Target, a bacterial 4Fe-4S ferredoxin iron-sulfur binding domain protein: MKYWRIPLDTDQIQVSKGIVYILEERCKGCGFCIEFCPRDVLEMARHYNVKGYHPPRVKKPEDCVNCHYCETICPDFAIYSVEAPAEPKPSEL

Starting antibody Fv: VH: QVQLVQSGAEVKKPGASVKVSCKAFGYTSTSRAVHWVRQAPGQGLEWVGWILARLGGTNYAQKFQGRVTMTRDTSISTAYMELSRLRSDDTAVYYCARPDLGPPLTLIWGQGTMVTVSS VL: DIQMTQSPSSVSASVGDRVTIACRASESINNYLNWYQQRPGKAPQLLIYAASSLGSGVPSRFSGSGSGTDFTLTINSLQPEDFATYYCQQSKLISLTFGGGTKLEIK

Structure prediction before any mutation:
């Protein structure tokens, strides 16, 4: 059911949630996306990609805010984010 | 709690260089980007650039390309901004700022460093 | 780059007044906008993040609204400690861009 009234906690949660995708085989392991992430979402993977570099991996997916900083800073176009699906309404759970 | 402490005020002549430091305290695991922002007396805030404090990658505002150099010393958690060929219109308070893990996409600021350029 | 245009550049007001400050971005920044308060001789302090969310410890007389390109900071019932300069700042890009500031002076 949809009402004209906005839930009271809307003003406390103002940024979207994001999902990070990594095209590992493009990555050359510079680490910039990991260090620039303002939410500490990423870490250096322990595995190598086929080029012999350690790509990033997602360690805290719940903290991503879809700011696109990681894709902006990546010289290899190896990482990006998209908006996560909306969460269910509390009253329908 | 995270705190950024900057070096003290500097007085320079035109043509000289200045190097400002920004030391981080209380960080555990946060973004390593350090922004530099300046404010001329009575004026607004102007972004100078950023450095990745561990990796050393930099990005400078076009206005400062060729005159600014940002460096770091990871052993003492300190970032530096050096501005060369100083002019009188470089007189400003220079701030460092780092991303905060609290409110998303926000900053923690240093106390500022006054740099005065006069003949 | 994104230009941030802030108005007015200054305002004179009395304690108890309601003050409204506007900020316009040259392109859509969704809700990726912060408001800062800067007291003379001090670094900027966070007031509002994500266009409308109050920073920690910020009094409820402050509120922010808007999205896209047009944003507003409102101070209801102005207090003596509110006389400062206010800046908007976009957080959409990895470079920082600030509005020109609004100086709030006591009448």
């Amino acid at each position: 059911m949809k009402y004209w009234r906005i839930p009271l906690d809307t003003d406390q949660i103002q940024v979207s949630k994001g999902i990070v995708y990594i095209l590992e085989e493009r990555c050359k392991g510079c680490g910039f996306c990991i260090e620039f992430c303002p939410r500490d979402v990423l870490e250096m993977a322990r595995h190598y990609n086929v080029k012999g570099y350690h790509p990033p991996r997602v360690k805290k997916p719940e903290d991503c805010v879809n700011c696109h900083y990681c894709e902006t800073i990546c010289p290899d176009f190896a990482i990006y984010s998209v908006e996560a699906p909306a969460e269910p309404k509390p009253s329908e759970l | 709690q995270v705190q950024l402490v900057q070096s003290g005020a500097e007085v320079k002549k035109p043509g000289a260089s200045v190097k400002v430091s920004c030391k981080a305290f209380g960080y555990t695991s946060t973004s390593r980007a350090v922004h530099w922002v300046r404010q001329a007396p009575g004026q607004g805030l102007e972004w100078v650039g950023w450095i990745l404090a561990r990796l050393g990658g930099t990005n400078y505002a076009q206005k400062f390309q060729g005159r600014v150099t940002m460096t770091r010393d990871t052993s003492i958690s300190t970032a530096y901004m050096e501005l060369s060929r100083l002019r009188s219109d470089d007189t400003a308070v220079y701030y460092c700022a780092r991303p905060d893990l609290g409110p998303p996409l926000t900053l923690i600021w240093g106390q500022g460093t006054m740099v005065t350029v006069s003949s | 780059d994104i230009q941030m245009t802030q108005s007015p550049s200054s305002v004179s007001a009395s304690v108890g007044d309601r003050v409204t400050i506007a900020c316009r971005a040259s392109e859509s920044i969704n809700n990726y906008l912060n408001w800062y308060q800067q007291r003379p001789g001090k670094a900027p302090q966070l007031l509002i993040y994500a266009a409308s969310s109050l920073g920690s410890g910020v009094p409820s007389r402050f509120s922010g609204s808007g999205s896209g390109t047009d944003f507003t900071l409102t101070i209801n019932s102005l207090q003596p400690e509110d006389f400062a300069t206010y800046y908007c700042q976009q957080s959409k890009l990895i470079s920082l861009t600030f509005g020109g500031g609004t100086k709030l002076e006591i009448k």

The site includes a hydrophobic patch on the target's helices (Phe32, Phe36, Tyr69, Ile73), the acidic Glu35, and loops carrying Pro38, Arg39, Asp40, Lys59, Val65 and Cys67. Antibody residues are marked VH or VL, unmarked residues are the target's, and numbering is sequential along each chain.

All structures and binding outcomes here are predictions from a modeled interface, not measurements. Each variant is made from and compared with the incumbent, the best design so far.

Problem: What do VH R32Q and VL A50E do to the starting design?

Solution: Predicted binding is greatly reduced, and neither substitution is kept. VH Arg32 rests against Glu35, with a hydrogen bond between their backbones, while VL Ala50 only grazes Gln14 and Val15. The variant cannot be placed reliably on the target, so no new contacts show which substitution is responsible.

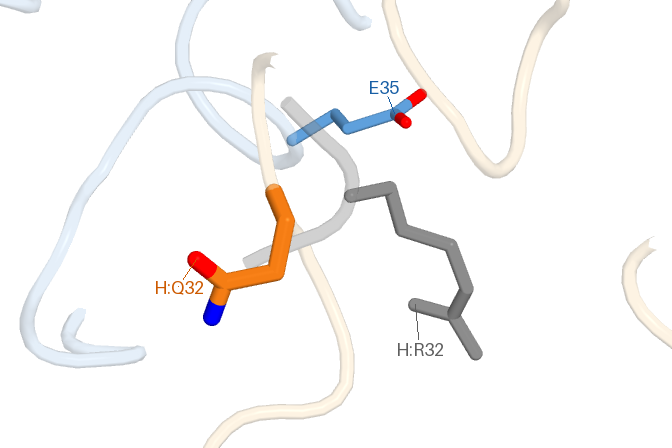
VH R32Q is shown beside Glu35, with the old side chain gray, the new one orange and the target blue. These views use one predicted model apiece and draw its polar contacts as dashes; the description keeps to bonds found in a majority of the models.

Problem: How does the pair VH T30Q and VL I94L fare?

Solution: It brings a predicted gain and becomes the incumbent. VH Thr30 has no lasting contact, whereas the longer glutamine hydrogen-bonds to Lys59. VL Leu94 keeps isoleucine's contacts with Phe36, Tyr69 and Thr72 and adds Ile73, perhaps because it branches farther from the backbone. Either substitution, or both, could account for the gain.

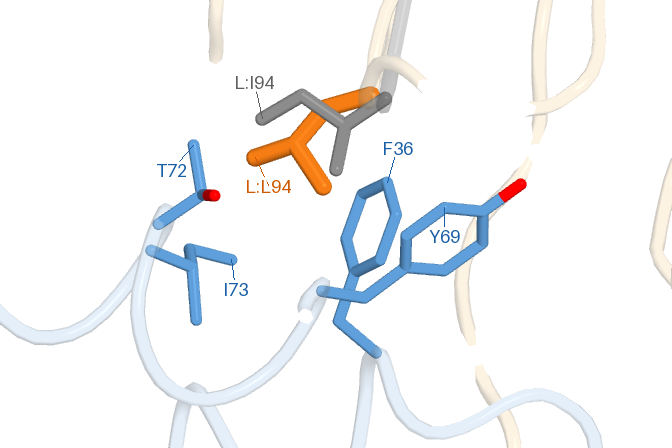
VL I94L is shown with Phe36, Tyr69, Thr72 and Ile73.

Problem: What follows from VH G102E in CDR-H3?

Solution: Predicted binding is essentially unchanged, and glycine stays. Its backbone hydrogen bond to Arg39 gives way to a salt bridge from the glutamate, while VH Gln30 loses its bond to Lys59. The new charge pair may simply offset what is lost.

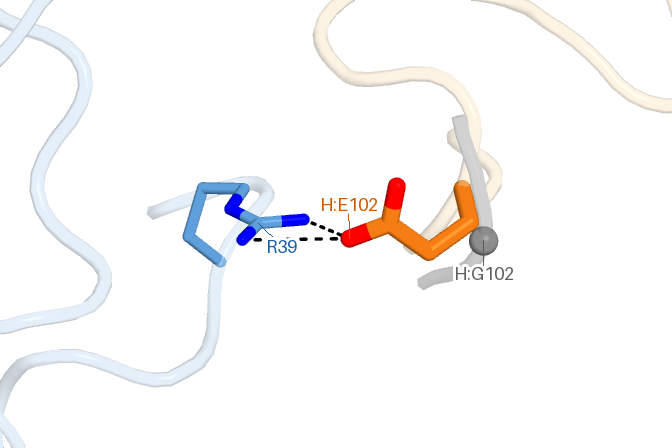
VH G102E is shown beside Arg39.

Problem: What is the effect of VL S91T in CDR-L3?

Solution: Predicted binding is improved, and this variant takes over as the incumbent. Serine and threonine make the same backbone hydrogen bond to Tyr69, so local contacts do not explain the result. Elsewhere, VH Ser31 gains a hydrogen bond to the Cys37 backbone, suggesting that the added methyl group subtly adjusts how the antibody sits.

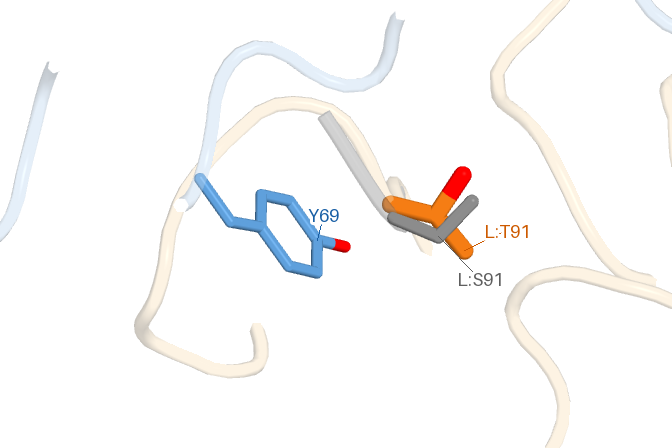
VL S91T is shown beside Tyr69.

Problem: What happens when VH Q30T, S31K and L55I are combined?

Solution: The result is a predicted loss, and the incumbent stands. VH Thr30 gives up glutamine's hydrogen bonds to Asp40 and Lys59. VH Lys31 loses serine's bonds to Cys37 and Asp40 and brings a positive charge close to Lys59. VH Ile55 preserves leucine's contacts with Gly31, Phe32 and Glu35, so the first two substitutions are the likelier causes.

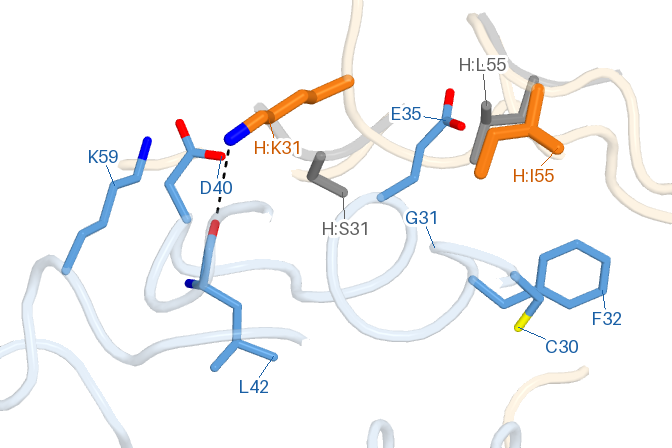
VH L55I and S31K are shown with target residues including Phe32, Glu35, Asp40 and Lys59.

Problem: How does a variant with VH Q30A, VH L101H and VL T91Y compare?

Solution: It suffers a large predicted loss and is set aside. VH Ala30 loses the bonds to Asp40 and Lys59. VH Leu101 lies against Arg39 and Asp40 and bonds to Arg39 through its backbone, but histidine merely brushes Pro38. VL Tyr91 keeps the backbone bond to Tyr69 and adds packing there. The whole antibody also shifts, making the three effects hard to separate.

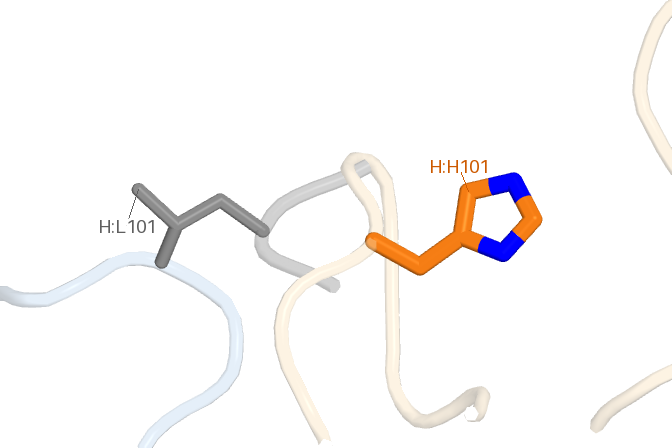
VH L101H is shown with the old binder laid onto the new pose and no target residue near enough to draw.

Problem: What comes of VH L101D with VL T91A and L94I?

Solution: Predicted binding falls sharply, so none is retained. In the incumbent these positions engage Arg39, Asp40 and the patch around Tyr69, but the variant finds no dependable binding arrangement. An aspartate near Asp40 could be repelled, and both VL substitutions replace residues from earlier improved variants. No single cause is isolated.

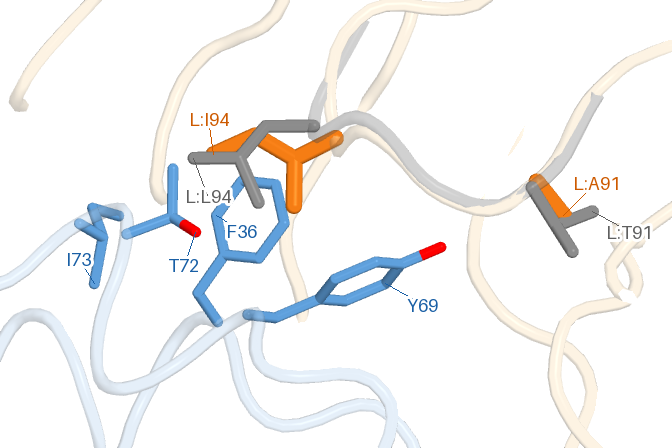
VL L94I and T91A are laid onto the earlier pose beside Phe36, Tyr69, Thr72 and Ile73.

Problem: What does VH L52F, in CDR-H2, do on its own?

Solution: It causes a large predicted loss, and leucine remains. VH Leu52 nestles against Phe32, Glu35 and Phe36, whereas with phenylalanine the antibody's placement becomes uncertain. Both side chains are hydrophobic, so the larger, rigid ring is probably a poorer match in shape.

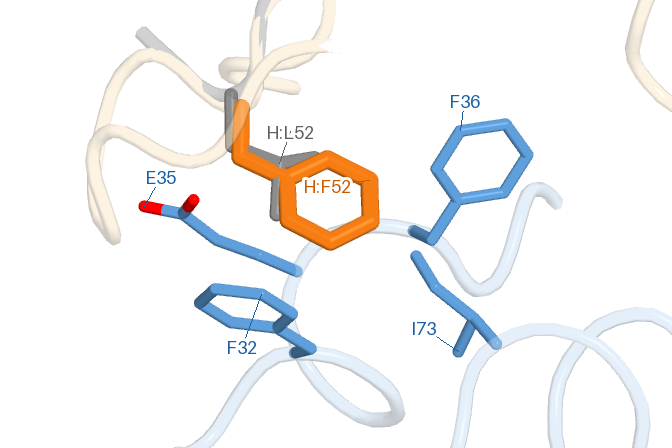
VH L52F is laid onto the earlier pose beside Phe32, Glu35, Phe36 and Ile73.

Problem: How does VH L105F, in CDR-H3, affect the design?

Solution: Predicted binding is greatly reduced, and the substitution is dropped. Leucine spans Pro38, Val65, Cys67 and Tyr69, while phenylalanine misses Pro38. Although VL Tyr32 gains contact with Cys67, the backbone hydrogen bonds from VH Gln30 to Asp40 and from VH Leu101 to Arg39 disappear. The ring may ease the antibody away from the Pro38 loop.

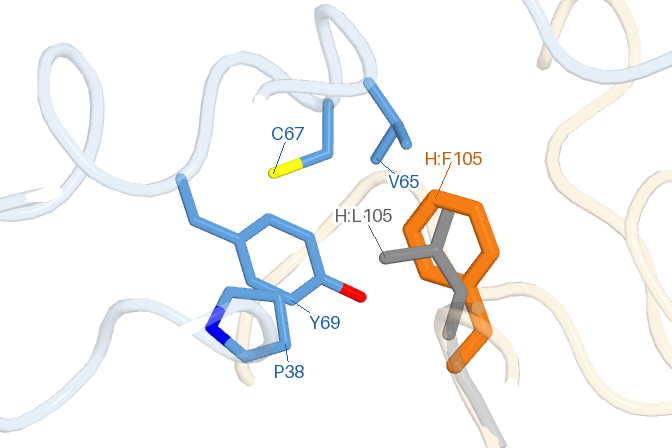
VH L105F is shown with Pro38, Val65, Cys67 and Tyr69.

Problem: What results from VH S31L in CDR-H1?

Solution: A predicted loss leaves the incumbent in place. Serine hydrogen-bonds to Cys37 and Asp40, but leucine has no hydroxyl and makes no stable contact. Its neighbours rearrange: VH Arg32 leaves Glu35 for Cys37 and a salt bridge with Asp40, VH Gln30 releases Asp40, and VH Ala53 bonds to Glu35. The new contacts apparently fail to compensate.

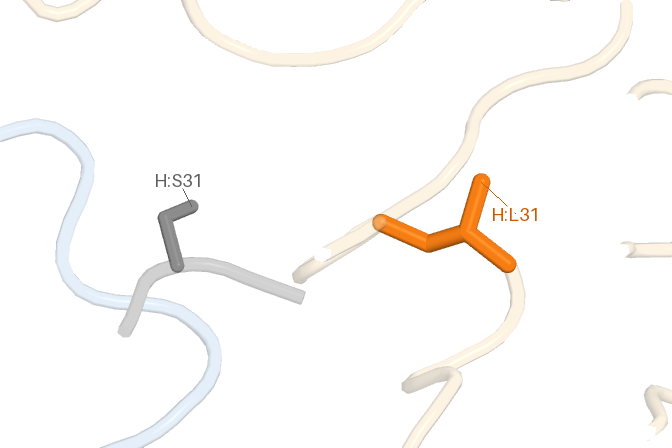
VH S31L is shown with the old binder laid onto the new pose and no target residue in drawing range.

Problem: What is the joint effect of VH A33V, VH L101P and VL Y32G?

Solution: Predicted binding is improved, and all three pass into the incumbent. VH Val33 meets Phe36 as alanine does, with more hydrophobic surface to offer. VH Pro101 gives up leucine's packing but keeps the backbone bond to Arg39, and may stiffen CDR-H3. VL Gly32 loses tyrosine's hydrogen bond to the Asn66 backbone, while the VH Ala53 backbone gains one to Glu35. The gain can be credited only to the combination.

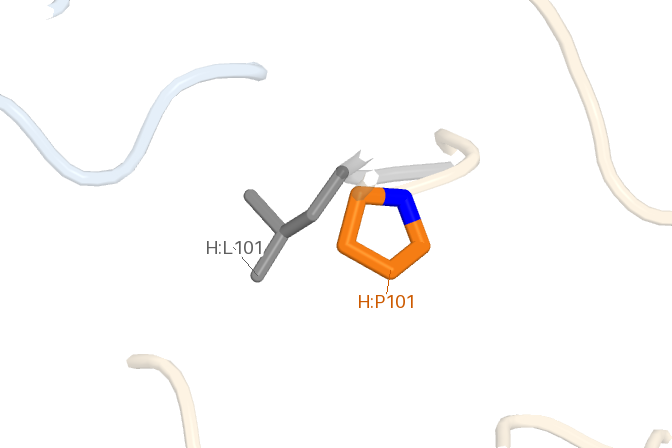
VH L101P is shown with the old binder laid onto the new pose and no target residue close enough to appear.

Problem: Where do VH L52Y and VL S53T lead?

Solution: They give a large predicted loss and are discarded. VH Leu52 contacts Phe32, Glu35 and Phe36, while VL Ser53 only skims Gln12 and Gln14. No trustworthy complex emerges for the variant. Given the earlier result with phenylalanine alone, the tyrosine ring is the stronger suspect, though the threonine may contribute.

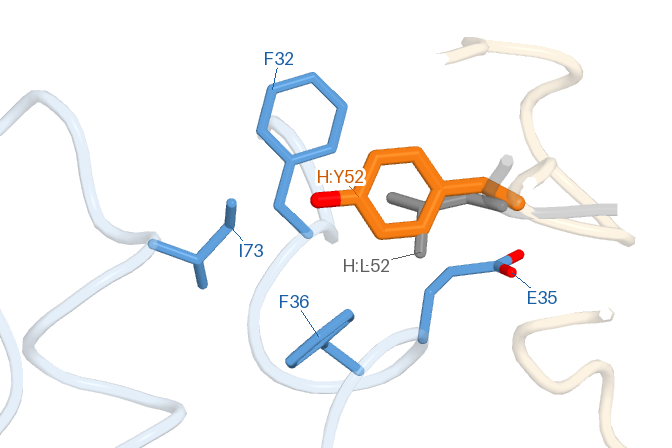
VH L52Y is shown with Phe32, Glu35, Phe36 and Ile73.

Problem: What happens with VH L52F, VH P103Y and VL L93F together?

Solution: Predicted binding is reduced, and the incumbent holds. This time VH Phe52 can be placed, keeping leucine's contacts and adding Ile73. VH Tyr103 only grazes Arg39, where proline has no regular contact, and VL Phe93 is as marginal to Tyr69 as leucine is. Meanwhile Arg39 loses its hydrogen bond to VH Gly102 and its packing with VH Pro104, which may outweigh the extra hydrophobic contact.

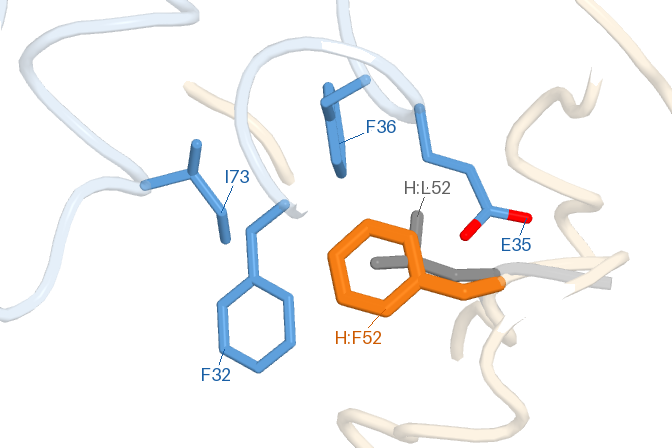
VH L52F is shown with Phe32, Glu35, Phe36 and Ile73.

Problem: How do VH L52I and L105S perform?

Solution: The predicted loss is large, and neither carries forward. VH Ile52 touches the same residues as leucine, but the small, polar VH Ser105 retains only Pro38, losing Val65, Cys67 and Tyr69. The antibody shifts, gaining a salt bridge from VH Arg54 to Glu35 while shedding other contacts with Glu35, Pro38 and Arg39. Lost packing at VH 105 is the likelier cause, though it is not tested alone.

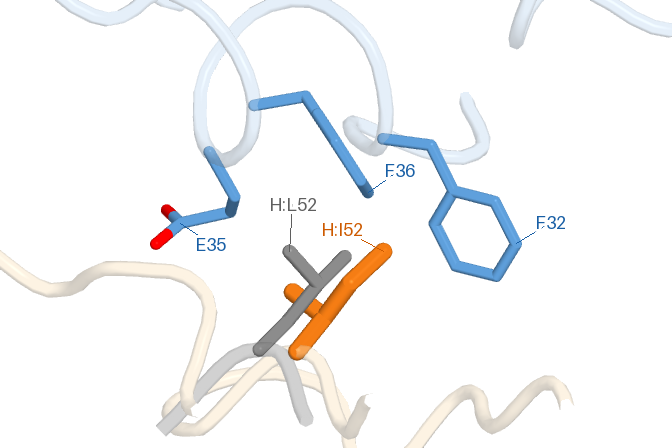
VH L52I is shown with Phe32, Glu35 and Phe36.

Problem: What do VH S31K, VH P101L and VL L94T produce?

Solution: Predicted binding is reduced, so the variant is not adopted. VH Ser31 touches the target only lightly in this incumbent, and lysine settles against Glu35. VH Leu101 keeps proline's backbone bond to Arg39. The shorter, more polar VL Thr94 loses Ile73, a plausible cost, but the antibody also shifts and the contributions cannot be separated.

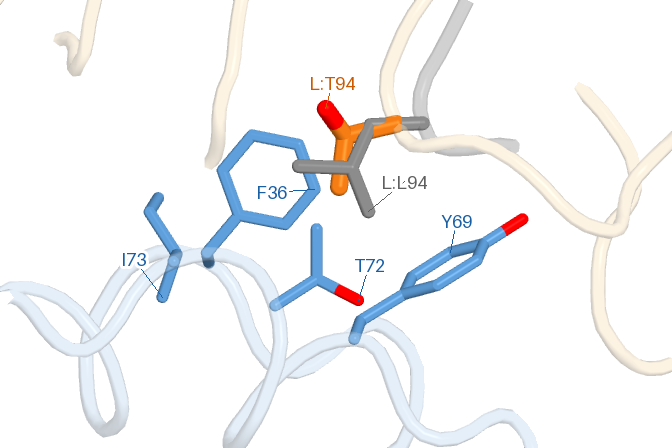
VL L94T is shown with Phe36, Tyr69, Thr72 and Ile73.

The best design overall carries VH T30Q, A33V and L101P with VL Y32G, S91T and I94L. Its predicted binding is greatly improved over the start, and its interface is modeled with confidence.

Final sequence: VH: QVQLVQSGAEVKKPGASVKVSCKAFGYTSQSRVVHWVRQAPGQGLEWVGWILARLGGTNYAQKFQGRVTMTRDTSISTAYMELSRLRSDDTAVYYCARPDPGPPLTLIWGQGTMVTVSS VL: DIQMTQSPSSVSASVGDRVTIACRASESINNGLNWYQQRPGKAPQLLIYAASSLGSGVPSRFSGSGSGTDFTLTINSLQPEDFATYYCQQTKLLSLTFGGGTKLEIK

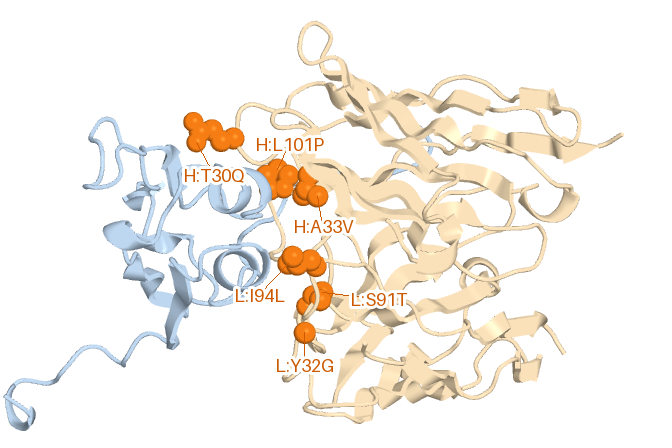
The final complex is shown with the target pale blue, the antibody pale orange and the side chains that differ from the start as orange spheres.

Against this target, the predictions favor hydrophobic side chains of closely fitting size. VH Val33, Trp50, Leu52 and Leu55, together with VL Leu94, cover the helical patch, with leucine at VL 94 reaching Ile73 where isoleucine and threonine do not. VH Pro99 meets Pro38, and VH Leu105 bridges from there to Val65, Cys67 and Tyr69.

The favored polar contacts come largely from the antibody's backbone: VH Ala53, Arg54 and Leu55 bond to Glu35, VH Pro101 and Gly102 bond to Arg39, and VL Thr91 bonds to Tyr69. These positions probably need side chains that preserve loop shape, and threonine is preferred to serine at VL 91. The neutral, polar VH Gln30 and Ser31 also appear worth keeping, although their hydrogen bonds do not persist in the final model.

The predictions argue against aromatic rings at VH 52 and 105 and against leucine at VH 31. With less certainty, because the substitutions come in combinations, they also disfavor lysine at VH 31, histidine or aspartate at VH 101, and small polar residues at VH 105 or VL 94.